# Redesigning a nanobody against S-adenosylmethionine decarboxylase proenzyme

The target, S-adenosylmethionine decarboxylase proenzyme: MNVLGTHVLLELRDCDPELLDDLEYIREELLNAAAQVGAQVVGESFHQFAPQGVTGILSIAESHISIHTWPELGYAAADVFTCGDQTMPDRATESIVAALRCRDPQITQIRRGLSGTRVAELQATH

The starting nanobody, numbered sequentially rather than by an antibody scheme: QVQLVESGGGLVQVGGSLRLSCVVSGSVLSNSWNGWYRQAPGKRREMVADILRNGRLVYAGSVKGRFTISRDNAKKTSYLQMNNVKPEDTGVYYCRLLQSLFYWGQGTQVTVSS

The predicted pose of the binder on its target:
């Protein structure tokens, strides 16, 4: 294992516009996503923009979940950062997709803090 | 042990009505997050209606004004009243309960025919 964290980026296209503008609903769904992976929430910050849109972040132990919404475009950008090489929490991302009625999600996983030369050492130990 | 059992699905004509029920056992329904999701063949499961922990009702835009979620805490039963149904409402309807974990029912089929 040679990464410090895993970053999951969610392109949430074709979502329900009214749900994307509902701060309380979004907050509850992010809390729900954190609960799905047993994460302890240590802080939160949510803001409702005029004329529309929500920005939110949950600080979870050693990690975070964040979202920004554009109800007028039916679009949200979300990200989940977790420590280590853990497959981030498919249950959490799937819960968010279902809850926002996202019809065209794109999920990208990026490993962070990767050491660049470990392949040769791993092959040598086989 | 928490169990959810949906019932009330079936065939309904366009513009008709149907009432789905979800009986919860092994837990309480009051003050819990309870909702209904649906899944059409080849599509993702999607939210239809929720009762949040504080009792606030939230609906998907496509069902607002046509569907009503409610619950009877004494009977431990969640209801989805579906009025003025459309072909796009066809799918398997699942009851969800959030405690420390998600609990899902087995689903009940709703088929809207012309």
């Amino acid at each position: 294992m040679n990464v410090l964290g895993t970053h999951v980026l969610l392109e949430l296209r074709d979502c329900d516009p009214e749900l994307l503008d509902d701060l309380e609903y979004i907050r509850e769904e992010l809390l729900n996503a954190a609960a799905q992976v047993g994460a302890q929430v240590v802080g939160e910050s949510f803001h409702q923009f005029a004329p529309q849109g929500v920005t939110g972040i949950l600080s979870i132990a050693e990690s975070h979940i964040s979202i920004h919404t554009w109800p007028e475009l039916g679009y949200a950008a979300a990200d989940v950062f977790t420590c280590g090489d853990q497959t981030m929490p498919d249950r959490a991302t799937e819960s968010i997709v279902a809850a926002l009625r996202c019809r065209d999600p794109q999920i990208t996983q990026i490993r962070r803090g990767l050491s660049g030369t470990r392949v040769a050492e791993l092959q040598a130990t086989h | 042990q928490v169990q959810l059992v949906e019932s009330g699905g079936g065939l309904v004509q366009v513009g008709g009505s149907l009432r789905l029920s979800c009986v919860v056992s092994g837990s309480v329904l009051s003050n819990s997050w309870n909702g209904w999701y649906r899944q059409a063949p080849g599509k993702r499961r999607e939210m239809v209606a929720d009762i949040l922990r504080n009792g606030r009702l939230v609906y998907a835009g496509s069902v607002k004004g046509r569907f009503t979620i409610s619950r009877d805490n004494a009977k431990k039963t969640s209801y989805l009243q579906m009025n003025n149904v459309k072909p796009e409402d066809t799918g398997v309807y699942y009851c969800r309960l959030l405690q420390s974990l998600f609990y899902w029912g087995q689903g009940t089929q709703v088929t809207v025919s012309s």

All structures and changes in binding below are computed, not measured.

## Trial 1: D50Y

The binder's Asp50, in CDR2, sits near the like charge of the target's Glu29. Following D50Y, the nanobody is predicted to bind far more weakly than the starting design, which remains the reference (the best design so far). The variant has no reliable pose. Removing a repulsion looks attractive, but any benefit is apparently outweighed, perhaps because the site needs something specific to aspartate.

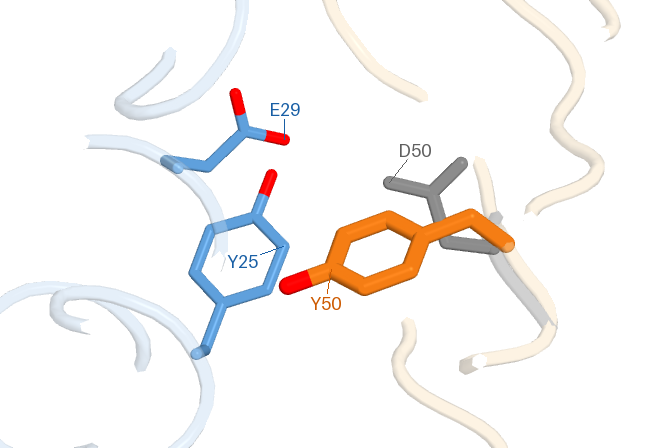
D50Y overlaid on the reference pose near Tyr25 and Glu29, with the old side chain gray, the new one orange and target residues blue. These views use one predicted model apiece and draw its polar contacts as dashes; some don't hold up in repeat predictions, and the text doesn't count them.

## Trial 2: R53K + R56F + R96Y

In the binder's CDR2, Arg53 grazes the target's Glu28 and Arg56 forms salt bridges with Asp22 and Glu24, while Arg96 in CDR3 pairs with Glu29. With R53K + R56F + R96Y, the computed outcome is a steep decline in binding, and the complex cannot be placed with confidence. Taking two positive charges away from an acidic surface is a plausible cause, though the replacements cannot be judged separately.

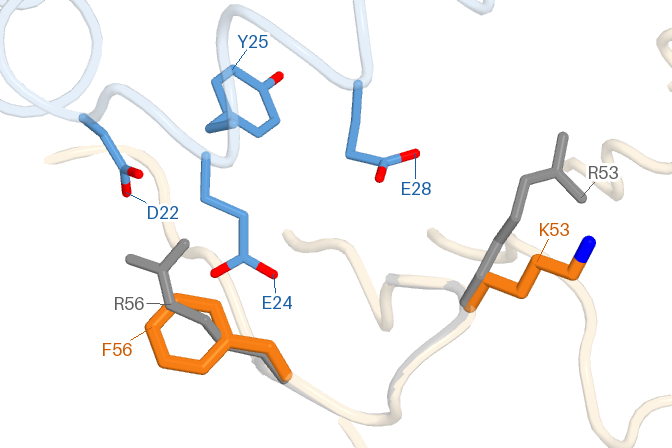
R56F and R53K overlaid on the reference pose, with the target's Asp22, Glu24, Tyr25 and Glu28.

## Trial 3: L52I + V58I + F102Y

The binder's Leu52 and Val58, both in CDR2, rest against the target's Glu24 and Tyr25 respectively, and Phe102 in CDR3 lies on Asn32 and Gln36. Versus the reference, L52I + V58I + F102Y is predicted to be much the weaker binder. No dependable pose emerges. Each replacement is conservative, but shifted branching, an extra carbon or an added hydroxyl could upset a close fit.

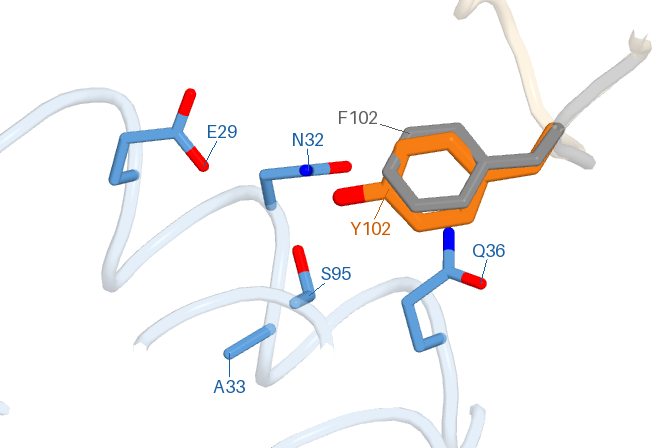
F102Y overlaid on the reference pose, with the target's Glu29, Asn32, Gln36 and Ser95.

## Trial 4: R56M + V58L + F102Y

These replacements affect the binder's Arg56, paired with the target's Asp22 and Glu24, Val58 on Tyr25, and Phe102 on Asn32 and Gln36. Their modelled effect on binding, judged against the reference, is a large reduction, with the pose left uncertain. Methionine keeps much of arginine's reach but cannot form salt bridges. That may matter, although the other two replacements could also contribute.

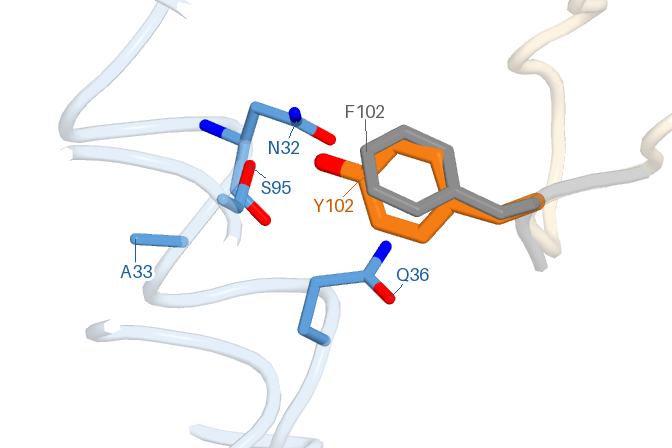
F102Y overlaid on the reference pose, beside the target's Asn32, Ala33, Gln36 and Ser95.

## Trial 5: L98I

Leu98, in the binder's CDR3, leans on the target's Asn32. The L98I mutant is expected to bind far less avidly than the reference, and it finds no convincing pose. The two residues are isomers, so shape is the likely issue: isoleucine branches right next to the backbone, which may crowd the loop.

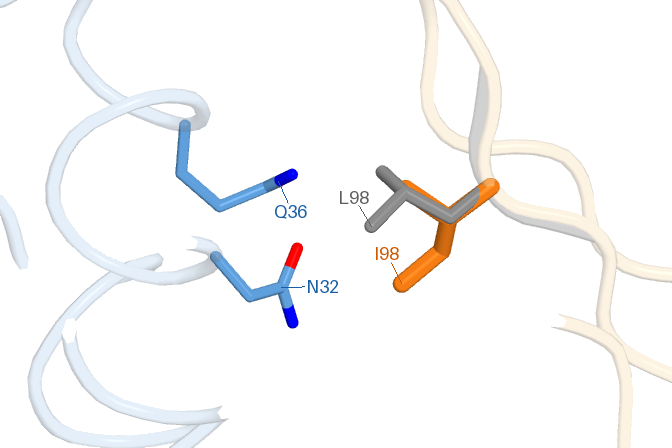
L98I overlaid on the reference pose, with the target's Asn32 and Gln36.

## Trial 6: R56E + R96T + F102Y

The binder's Arg56 and Arg96 pair with the target's Asp22, Glu24 and Glu29, while Phe102 covers Asn32 and Gln36. Variant R56E + R96T + F102Y is predicted to be strongly affinity-lowering. Its placement is unreliable, but the chemistry suggests a reason: both arginines lose their salt bridges, and Glu56 would face acids. Tyr102 again appears only in company, so its role is unknown.

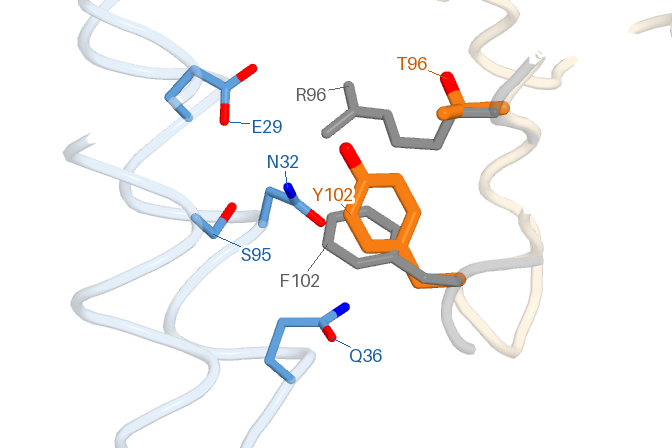
F102Y and R96T overlaid on the reference pose, with the target's Glu29, Asn32, Gln36 and Ser95.

## Trial 7: F102N

Here the binder's Phe102, lying against the target's Asn32 and Gln36, is replaced on its own. Following F102N, the nanobody is predicted to bind more strongly, and this becomes the reference. Asn102 only brushes Asn32, Gln36 and Ser95, so the contacts do not readily explain the gain. A small amide may simply suit this polar patch better than a hydrophobic ring.

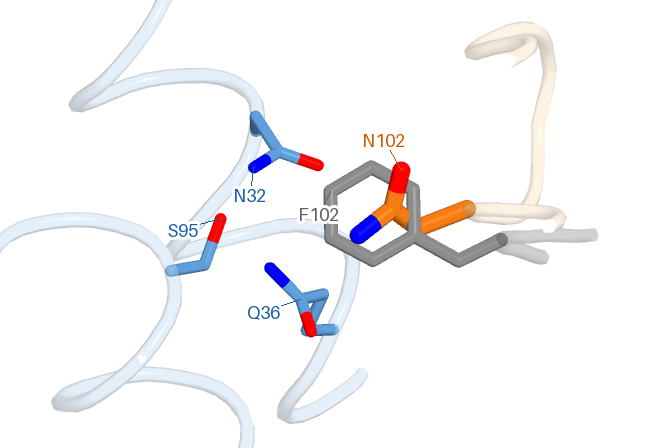
F102N with the target's Asn32, Gln36 and Ser95.

## Trial 8: L52N + V58Y + L98F

In the reference, the binder's Leu52 touches the target's Glu24 and Tyr25, Val58 also touches Tyr25, and Leu98 meets Asn32. The predicted result of L52N + V58Y + L98F is a sharp decline in binding, with no trustworthy pose. Making one of Tyr25's partners polar and the other much bulkier could spoil the packing there, but no replacement is isolated.

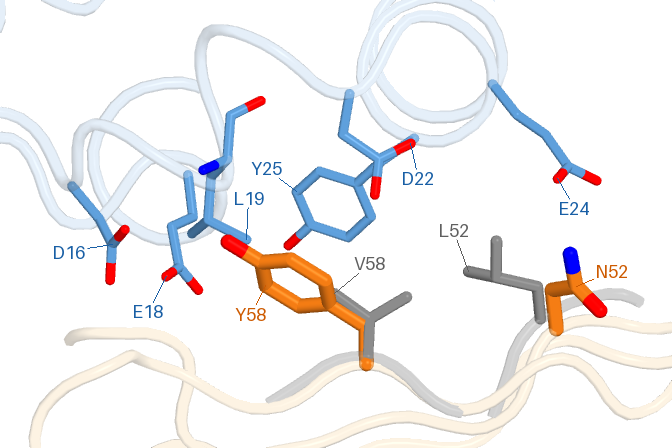
V58Y and L52N overlaid on the reference pose, with the target's Leu19, Asp22, Glu24 and Tyr25.

## Trial 9: W33K

Trp33, in the binder's CDR1, lies across the target's Tyr25, Glu28 and Glu29. Versus the reference, W33K is probably the stronger binder by prediction, and it is carried forward.

Lys33 still packs against both glutamates and now forms salt bridges with them, which likely explains the gain: its carbon chain supplies contact and its tip supplies the opposite charge. Nearby, the binder's Arg53 trades its own salt bridge with Glu28 for packing and a backbone hydrogen bond, and Leu52 also reaches Glu28.

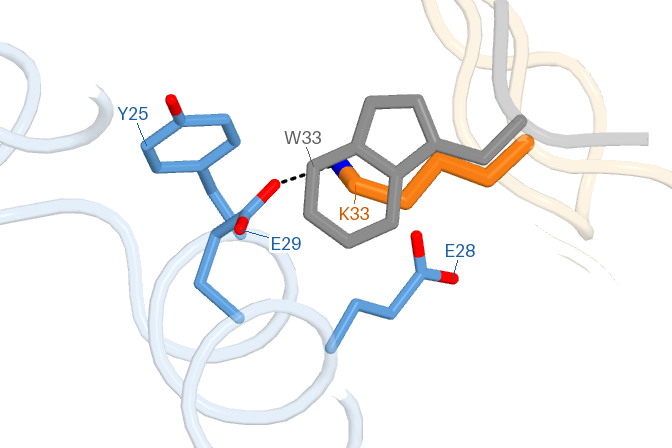
W33K with the target's Tyr25, Glu28 and Glu29.

## Trial 10: L98F

The binder's Leu98 still rests on the target's Asn32. The computed effect of L98F on binding is roughly neutral, so the reference keeps leucine. Phe98 spreads over Leu31, Asn32 and Ala35, yet the wider contact brings no clear benefit. Taken with L98I, this suggests that the site tolerates bulk better than branching beside the backbone.

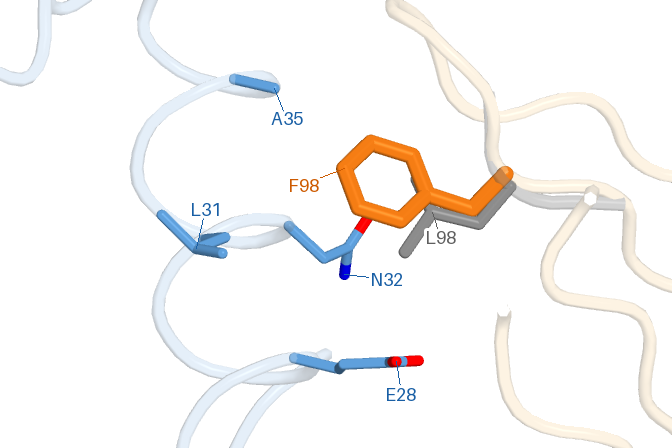
L98F with the target's Glu28, Leu31, Asn32 and Ala35.

## Trial 11: R56Y

In the current reference, the binder's Arg56 forms a salt bridge with the target's Asp22. The R56Y mutant should, by prediction, bind far less avidly, and its pose is unresolved. This time position 56 changes alone, giving direct evidence that the arginine matters. Tyrosine can donate a hydrogen bond, but that apparently cannot substitute for a positive charge.

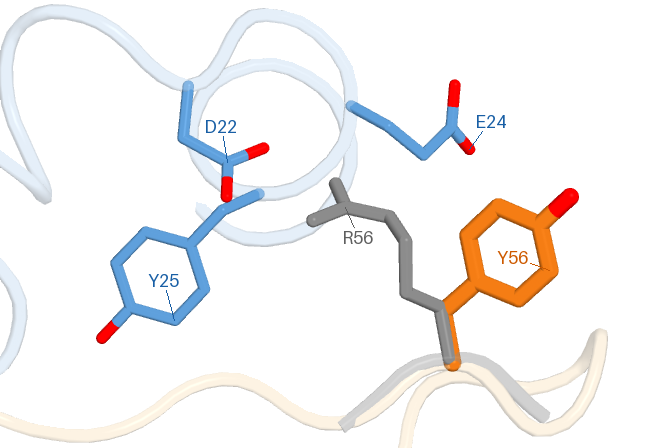
R56Y overlaid on the reference pose, with the target's Asp22, Glu24 and Tyr25.

## Trial 12: R53M + N54S + L98F

The binder's Arg53 packs against the target's Glu28 and makes a backbone hydrogen bond with it. Asn54 only skims Glu24 and Glu28, and Leu98 sits on Asn32. Variant R53M + N54S + L98F is modelled as affinity-enhancing and becomes the reference.

Met53 preserves both interactions with Glu28, neither of which needs a charge. Ser54 hydrogen-bonds to Glu24, and Phe98 covers Leu31, Asn32 and Ala35. Elsewhere, the binder's Arg96 gains a hydrogen bond to Asn32, while Asp50 now lies near the like-charged Glu28. Since L98F alone was about neutral, the gain probably involves the CDR2 replacements, possibly in concert with it.

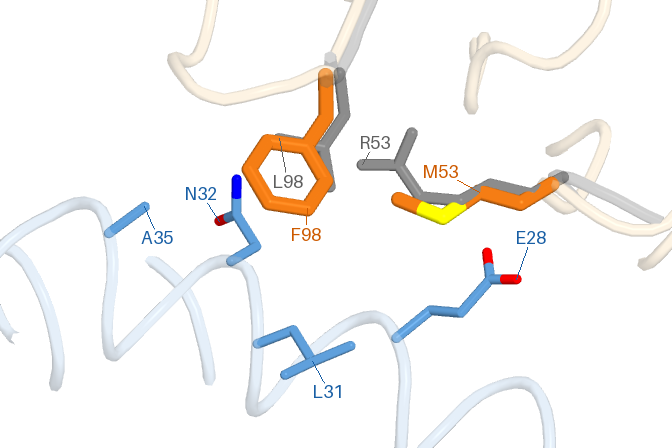
L98F and R53M with the target's Glu28, Leu31, Asn32 and Ala35.

## Trial 13: S100G

Ser100, in the binder's CDR3, makes only glancing contact with the target's Ala35. Following S100G, the nanobody is predicted to bind about as strongly as before, and serine stays. Gly100 is just as marginal a neighbour of Ala35, suggesting that this side chain contributes little.

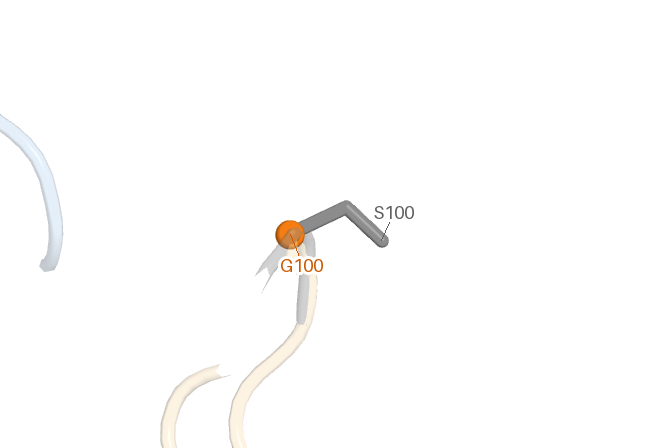
S100G, with no target residue close enough to be drawn.

## Trial 14: M53R + R56W + N102Y

The binder's Met53 contacts the target's Glu28, Arg56 pairs with Asp22 and Glu24, and Asn102 now hydrogen-bonds to Asn32. With M53R + R56W + N102Y, the expected outcome is a large drop in binding, and no pose is well supported. Arginine at 53 was present in earlier references, so suspicion falls more on the lost charge at 56 and the ring at 102.

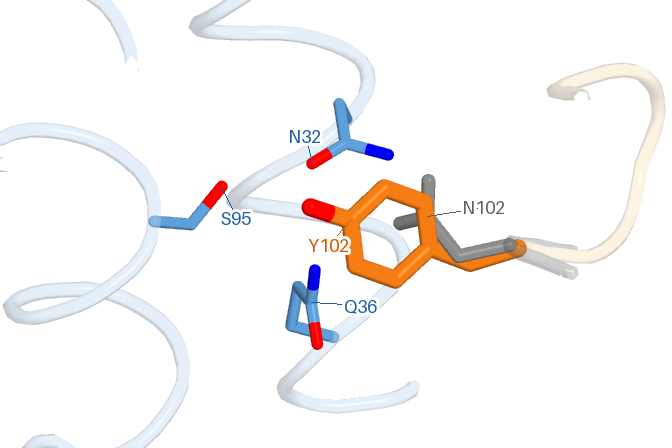
N102Y overlaid on the reference pose, with the target's Asn32, Gln36 and Ser95.

## Trial 15: S54K

The binder's Ser54 hydrogen-bonds to the target's Glu24. Versus the reference, S54K is predicted to be a far weaker binder, without a credible pose. Lysine beside a glutamate sounds promising, but it may be too long for a spot that has accepted serine and asparagine. A nearby acid does not guarantee a salt bridge.

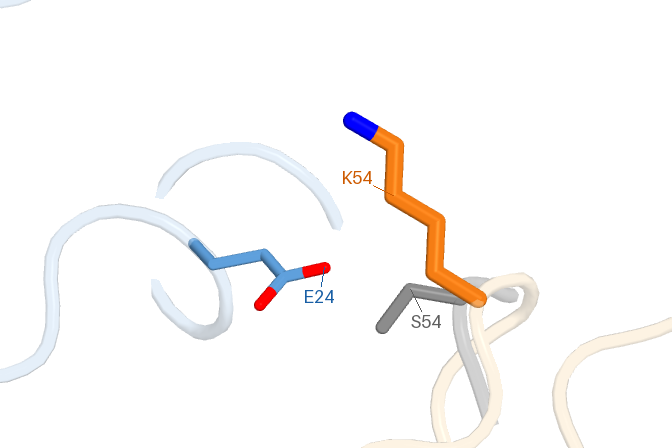
S54K overlaid on the reference pose, with the target's Glu24.

## Trial 16: L52F + R56T + R96H

The binder's Leu52 nestles against the target's Glu24, Tyr25 and Glu28. Arg56 pairs with Asp22 and Glu24, and Arg96 pairs with Glu29 while hydrogen-bonding to Asn32. The modelled effect of L52F + R56T + R96H is a severe reduction in binding, leaving the pose in doubt. Threonine and mostly neutral histidine lack arginine's reach and charge, and Phe52 might add crowding, though their shares cannot be separated.

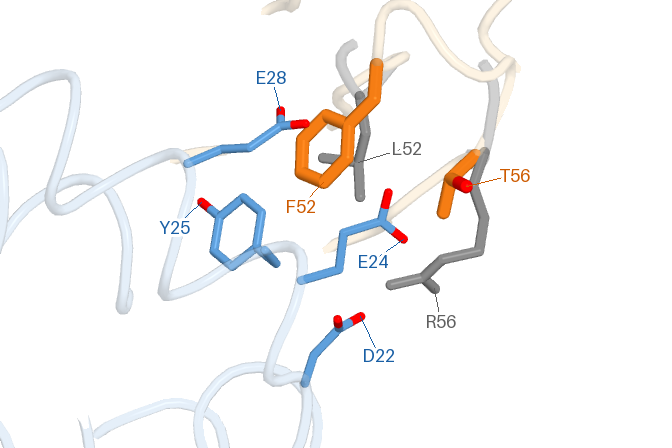
L52F and R56T overlaid on the reference pose, with the target's Asp22, Glu24, Tyr25 and Glu28.

## Trial 17: D50S

The binder's Asp50 now packs against the target's Tyr25, close to the like charges of Glu28 and Glu29. The D50S mutant is expected to bind much less avidly than the reference, and it cannot be reliably positioned. Both a large and a small neutral replacement have fared badly here, so bulk alone is an unlikely explanation. Asp50 may help organize the binder's own basic side chains, but its contacts with the target do not settle this.

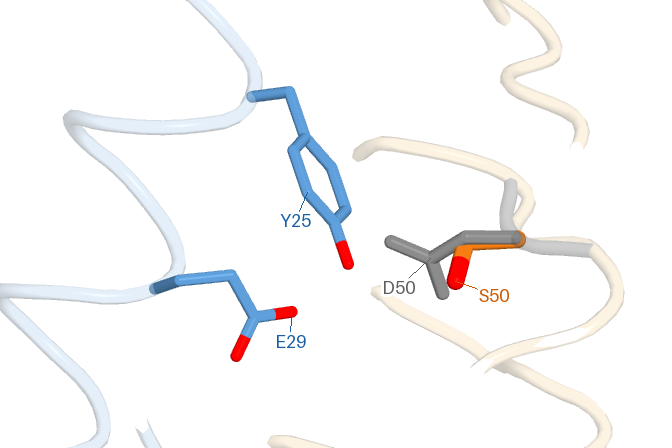
D50S overlaid on the reference pose, with the target's Tyr25 and Glu29.

## What this target wants from a binder

The best design comes from trial 12 and carries W33K + R53M + N54S + L98F + F102N. It is predicted to bind far better than the start, with a confidently modelled interface.

Its sequence: QVQLVESGGGLVQVGGSLRLSCVVSGSVLSNSKNGWYRQAPGKRREMVADILMSGRLVYAGSVKGRFTISRDNAKKTSYLQMNNVKPEDTGVYYCRLFQSLNYWGQGTQVTVSS

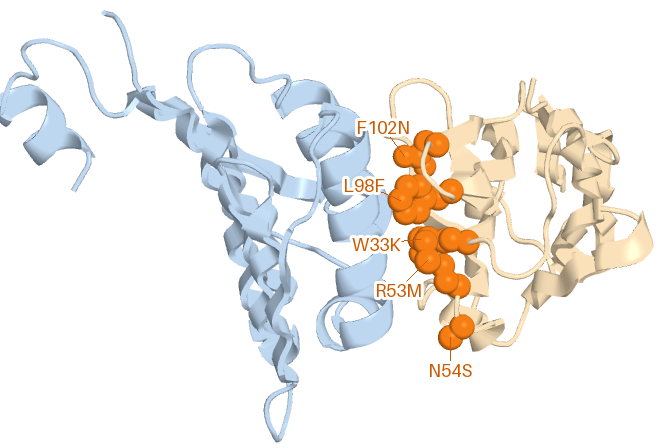
The final complex, with the target pale blue, the binder pale orange and side chains that differ from the start as orange spheres.

The predictions favor well-placed positive charges against the target's acidic residues: Lys33 facing Glu28 and Glu29, Arg56 facing Asp22 and Glu24, and Arg96 facing Glu29. Single replacements support the first two, whereas Arg96 was only changed in combinations.

Around those charges, they favor small polar side chains, with Ser54 at the target's Glu24 and Asn102 at its Asn32. The binder's Leu52 and Val58 pack around Tyr25 and seem best kept, though neither was tested alone. Position 53 works without a charge, and position 98 accepts leucine or phenylalanine.

The binder's framework also carries part of the modelled interface, untested by any trial. Tyr37 and Met47 meet the target's Ala98 and Ala99, Met47 also reaches Leu19 and Tyr25, Glu46 pairs with Arg101, and Lys64 pairs with Glu18.

The predictions argue against giving up Arg56, putting lysine at 54 or isoleucine at 98, and neutralizing Asp50 merely because it sits near the target's acids.